# Nanobody variants against a TY-Chap central domain-containing protein

The target is the TY-Chap central domain-containing protein from Propionibacterium sp.

Target sequence: MTEPQLNQDVVNKVQDMLLAIAQGVTLVQKGVFSVRNGSARAFVEVRTRDTFSWVRIAIPLLRGVPASPELADFVAHDDSYIFGHLYLDKWDDGTAVFFVHSLLADYLDEAELGHALGGMMGVADDLDDELKARFGGERFHEDD

Starting nanobody (VHH), numbered sequentially along the chain: EVQLVESGGGLVQAGGSLRLSCVASGIITFFNYLAWYRQPPGNERDWVATIFIDFETYADSVKGRFTVSRDNAKNTLYLQMNSLEPEDTATYYCWDKNNKIWGQGTLVTVSS

None of these binders has been made or assayed, so all structures and binding effects are computed predictions.

## CDR contacts with the target's strands and loops

Trial 1 makes two replacements in the binder, Y33→F in CDR1 and I53→F in CDR2, and predicted binding is greatly reduced. In the starting design, Y33 lies against target W91 and hydrogen bonds to both the side chain and the backbone of target D92, while I53 rests on target F43. The variant has no reliable modelled pose, so its contacts cannot be read. Phenylalanine removes the hydroxyl at position 33 and adds bulk at position 53, and either change could be responsible. The starting sequence remains the working design.

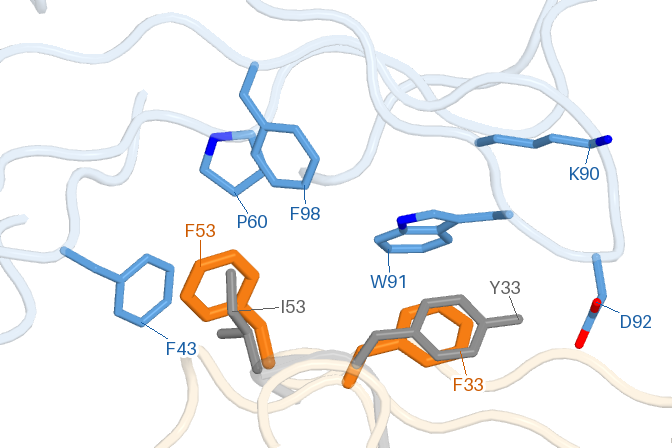
Binder replacements Y33→F and I53→F with target F43, P60, K90, W91, D92 and F98, showing old side chains in gray, new ones in orange and target residues in blue. In every panel, a dashed line is a polar contact in that particular model; the text counts only contacts that most of the models share.

In trial 2, T57→W in CDR2 leaves predicted binding essentially unchanged. The threonine touches target D93 and hydrogen bonds to it. Tryptophan keeps a hydrogen bond to D93 and also reaches target R63, W91 and F140, but the pose shifts. Binder W47 leaves target D92 and D93, and binder Y33 trades a hydrogen bond to D92 for packing. Meanwhile binder W95 gains a hydrogen bond to target D92, and binder K97 meets target W91. The gains and losses appear to cancel, and the working design keeps T57.

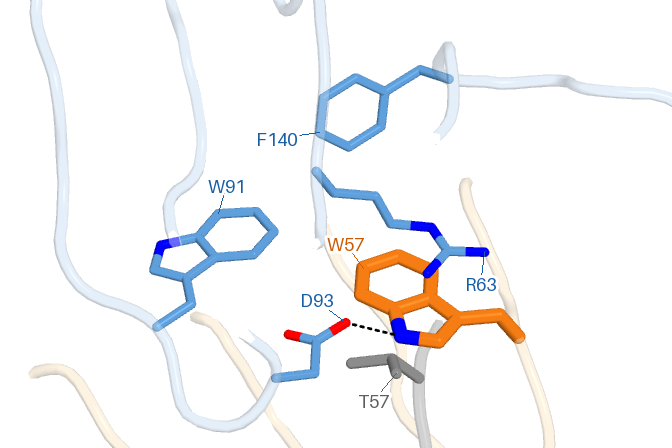
Binder replacement T57→W with target R63, W91, D93 and F140.

Trial 3 places K97→W in CDR3, which the calculation strongly disfavors. The lysine forms a salt bridge with target D89 and a hydrogen bond to the backbone of target K90. With tryptophan there, the binder cannot be placed on the target with confidence. A flexible, positively charged side chain probably suits this acidic stretch better than a rigid, neutral ring system does, and K97 stays.

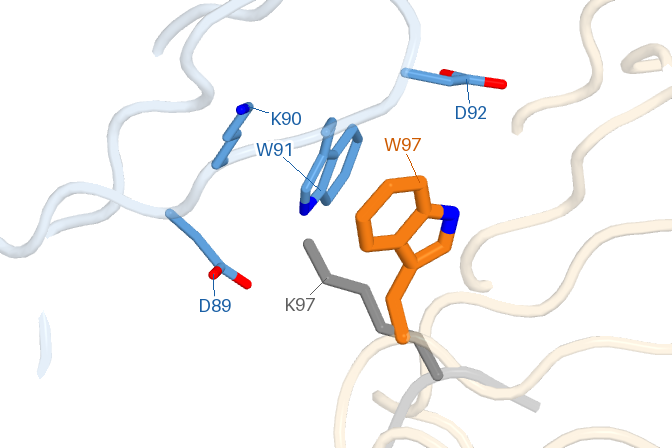
Binder replacement K97→W beside target D89, K90, W91 and D92.

With I28→L in CDR1, trial 4 shows no appreciable change in predicted binding. Binder I28 hydrogen bonds to target Q29 through its backbone, whereas the leucine makes no persistent contact with the target. This suggests that the bond contributes little. The replacement is not carried forward.

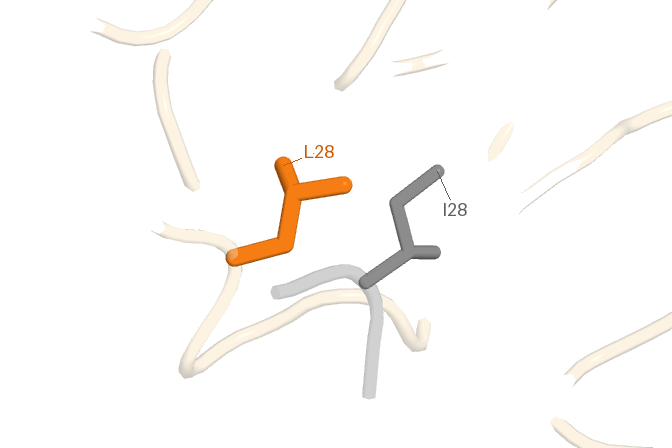
Binder replacement I28→L, with the old binder laid onto the new pose and no target residue near enough to draw.

Trial 5 tests Y33→L in CDR1, and predicted binding is sharply reduced. No dependable pose emerges for the variant. Leucine is hydrophobic, but it has neither the flat ring that tyrosine sets against target W91 nor a hydroxyl to offer target D92. Hydrophobic character alone therefore seems insufficient here, and the working design retains Y33.

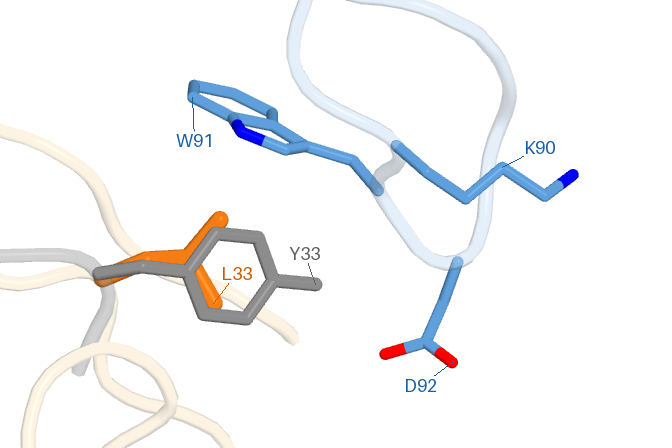
Binder replacement Y33→L near target K90, W91 and D92.

## CDR1 near target Q29, and the W91–D93 loop and its surroundings

Trial 6 combines T29→S in CDR1 with T57→S in CDR2, and predicted binding is improved. Each replacement removes a methyl group and keeps a hydroxyl. Binder residue 29 only grazes target Q29 and E45, both before and after. At binder position 57, serine preserves the hydrogen bond to target D93 but no longer packs against it. These contacts do not explain the gain. The smaller side chains may fit more easily, though neither can be credited separately. Both serines enter the working design.

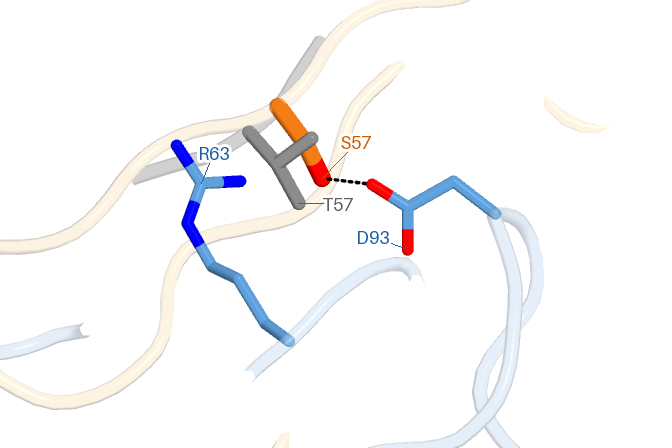
Binder replacement T57→S with target R63 and D93.

F30→V in CDR1 and T50→H in CDR2 come together in trial 7, and the calculation favors the pair. Like the phenylalanine, valine sits against target V28 and Q29 and makes a backbone hydrogen bond to Q29, although it does not reach target F43. At binder position 50, threonine hardly meets target D92, while histidine lies against target W91. An extra ring against that tryptophan is a plausible source of the gain, but so is a better fit of the smaller residue in CDR1. The working design takes both V30 and H50.

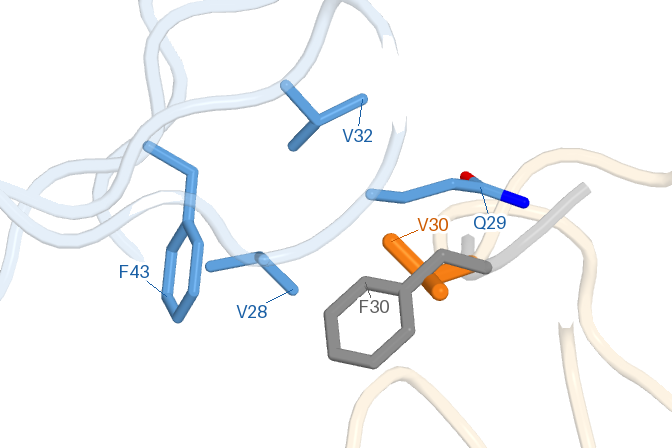
Binder replacement F30→V among target V28, Q29, V32 and F43.

In trial 8, Y33→A in CDR1 reduces predicted binding by a wide margin. Alanine only brushes target W91, and the hydrogen bonds to the side chain and backbone of target D92 are gone. Binder K97 picks up contact with target W91, which does not make up the loss. Together with the leucine result, this suggests that tyrosine anchors the binder on the loop by supplying aromatic packing and polar bonding at once. Y33 is kept.

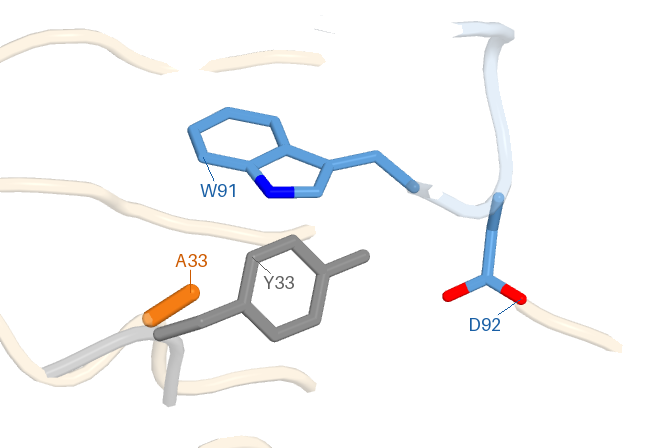
Binder replacement Y33→A facing target W91 and D92.

Trial 9, V30→N in CDR1, is disfavored by the calculation. The backbone hydrogen bond to target Q29 survives, but the packing against target V28 and Q29 is lost. A new hydrogen bond from binder N72 to target Q29 does not compensate. Asparagine is close to valine in size but polar, so this spot probably prefers a nonpolar side chain. The working design keeps V30.

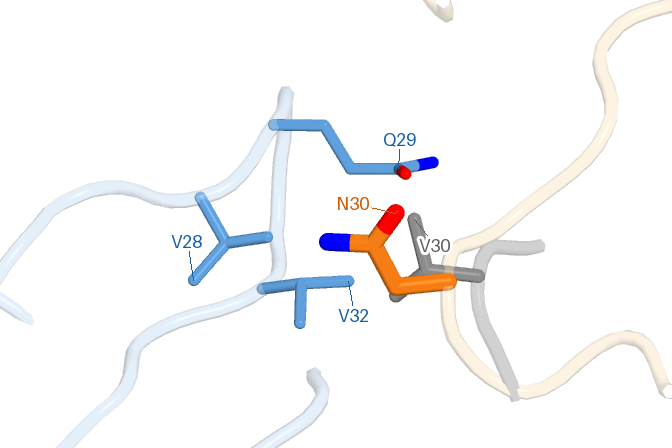
Binder replacement V30→N with target V28, Q29 and V32.

## CDR2 near target R63 and F140, and the edge of CDR1

Trial 10 pairs I28→F in CDR1 with F55→S in CDR2, and predicted binding is reduced. Binder residue 28 loses its backbone hydrogen bond to target Q29 and is left with only a glancing contact. Binder F55 rests against target R63 and F140, and the serine still touches F140 while hydrogen bonding to R63. Elsewhere, binder K97 loses its hydrogen bond to the backbone of target K90. This trial alone cannot assign the loss to either replacement, and neither is adopted.

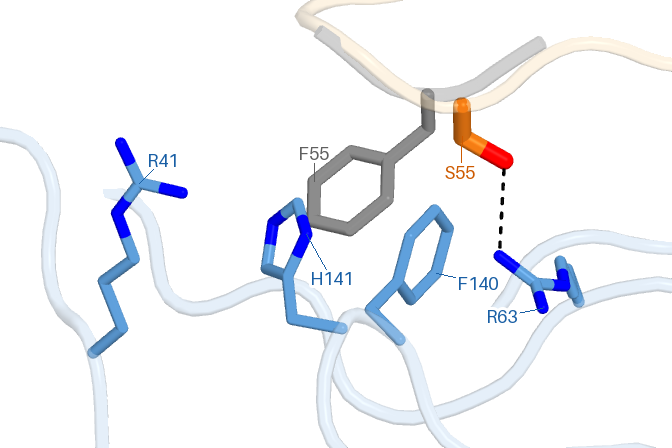
Binder replacement F55→S with target R41, R63, F140 and H141.

In trial 11, H50→Y in CDR2 improves predicted binding. The histidine packs only against target W91. Tyrosine keeps that contact, adds packing against target D93, and hydrogen bonds to target R63 and D93. The likely advantage is reach, since its ring can stay on the tryptophan while its hydroxyl, able both to donate and to accept hydrogen bonds, extends to the charged residues nearby. Y50 becomes part of the working design.

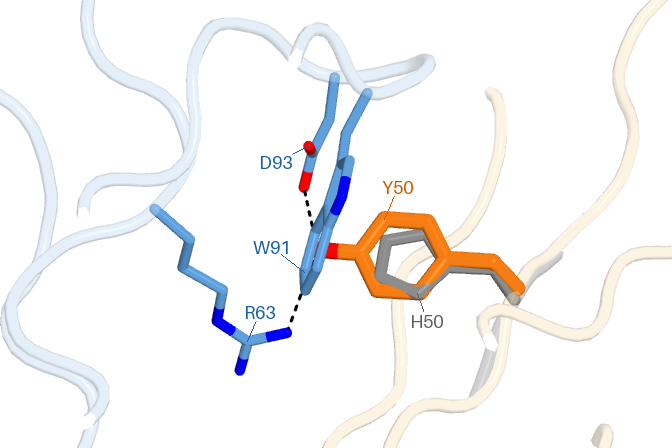
Binder replacement H50→Y among target R63, W91 and D93.

Trial 12 introduces F55→P in CDR2 and is heavily disfavored by the calculation. Proline touches target R63 and F140 just as phenylalanine does. Binder F31 even gains contact with target A58, and binder K97 with target W91, so the contacts do not account for the result. Proline restricts the backbone and lacks an amide hydrogen, which may strain the CDR2 turn. F55 remains in place.

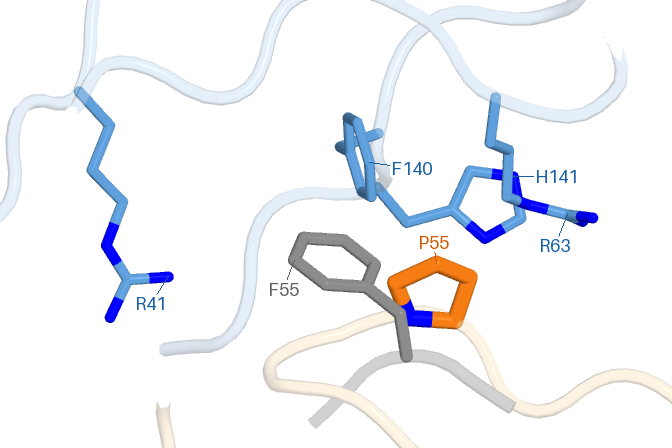
Binder replacement F55→P near target R41, R63, F140 and H141.

For F52→Y in CDR2, trial 13 gives about the same predicted binding as the working design. The phenylalanine sits among target W91, F98 and F140. Tyrosine holds on to W91 and F98 but loses F140, while binder framework residue Y37 gains packing against target D92. Either ring seems to suit this aromatic patch, and the added hydroxyl finds no hydrogen bond to the target. F52 is retained.

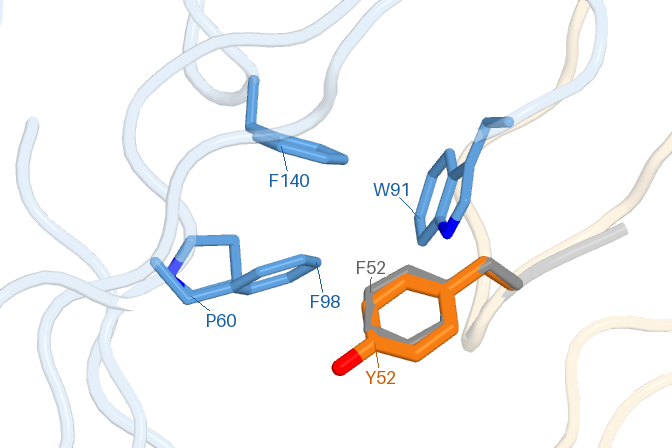
Binder replacement F52→Y with target P60, W91, F98 and F140.

Trial 14 makes the CDR2 replacement F55→S by itself, and predicted binding is effectively unchanged. Serine here scarcely reaches target R63 and F140, so the phenylalanine's packing against them appears dispensable. That supports a backbone explanation for the proline result. It also points to I28→F, or the combination, as the cause of the loss in trial 10, although the comparison is imperfect because binder position 50 has since changed. The working design keeps F55.

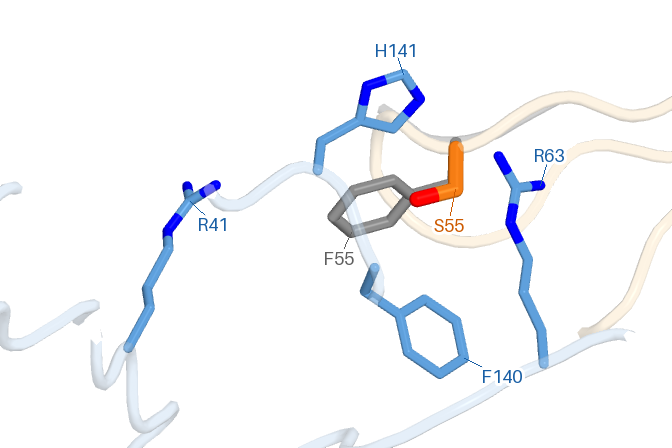
Binder replacement F55→S beside target R41, R63, F140 and H141.

In trial 15, I28→H in CDR1 is neither favored nor disfavored by the calculation. Histidine loses the backbone hydrogen bond to target Q29 and only skims that residue, and binder F52 loses contact with target F140. As with leucine at position 28, the bond goes at no evident cost, so its loss alone is unlikely to explain trial 10. I28 stays.

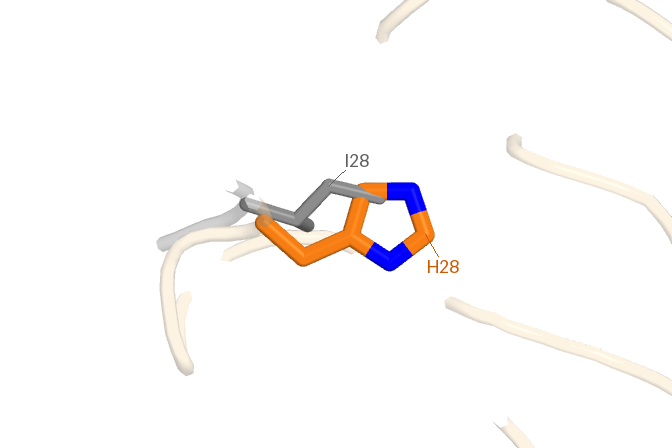
Binder replacement I28→H, with the old binder superimposed on the new pose and no target residue close enough to show.

## The whole interface

The best design in the series is the one from trial 11. It differs from the start by T29→S, F30→V, T50→Y (by way of histidine) and T57→S. Its predicted binding is greatly improved over the start, and its interface is modelled with confidence.

Final design: EVQLVESGGGLVQAGGSLRLSCVASGIISVFNYLAWYRQPPGNERDWVAYIFIDFESYADSVKGRFTVSRDNAKNTLYLQMNSLEPEDTATYYCWDKNNKIWGQGTLVTVSS

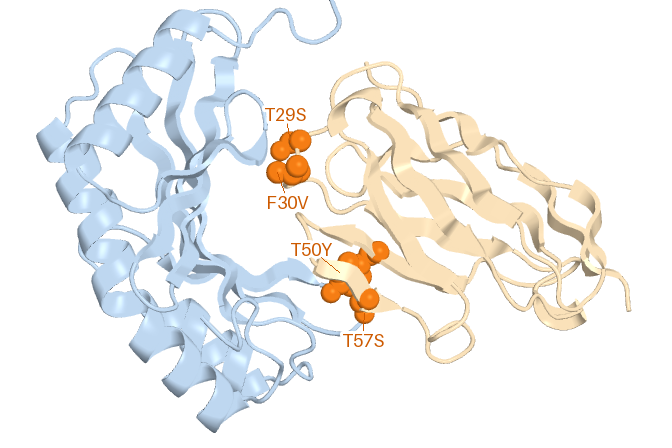
The whole final complex, with the target in pale blue, the binder in pale orange and the side chains that differ from the start as orange spheres.

The predictions favor a binder that surrounds the target's D89–D93 stretch with rings and polar groups. Tyrosine is the preferred residue among those tried at binder positions 33 and 50. Both tyrosines lie against target W91, with Y33 hydrogen bonding to target D92 and Y50 to target R63 and D93. Binder K97 supplies a positive charge opposite target D89, and binder position 52 accepts either phenylalanine or tyrosine against target W91 and F98.

Beside target V28 and Q29, the calculation prefers nonpolar valine to asparagine at binder position 30. Serines at binder positions 29 and 57 are favored as a pair, and in the final model they hydrogen bond to target E45 and D93, respectively. Other modelled contacts are not tested individually. Binder F31 and I53 cover target F43, binder D54 forms a salt bridge with target R41, and binder framework residues Y37 and W47 meet target D92.

The predictions argue against leucine or alanine at binder position 33, tryptophan at 97 and proline at 55, and against the pairs Y33→F with I53→F and I28→F with F55→S. They tolerate leucine or histidine at 28, serine at 55 and, in the starting design, tryptophan at 57, but none of these brings a gain. Touching more of the target is not enough by itself, and the clearest predicted gain from a single replacement comes from keeping a ring on target W91 while adding hydrogen bonds to the charged residues beside it.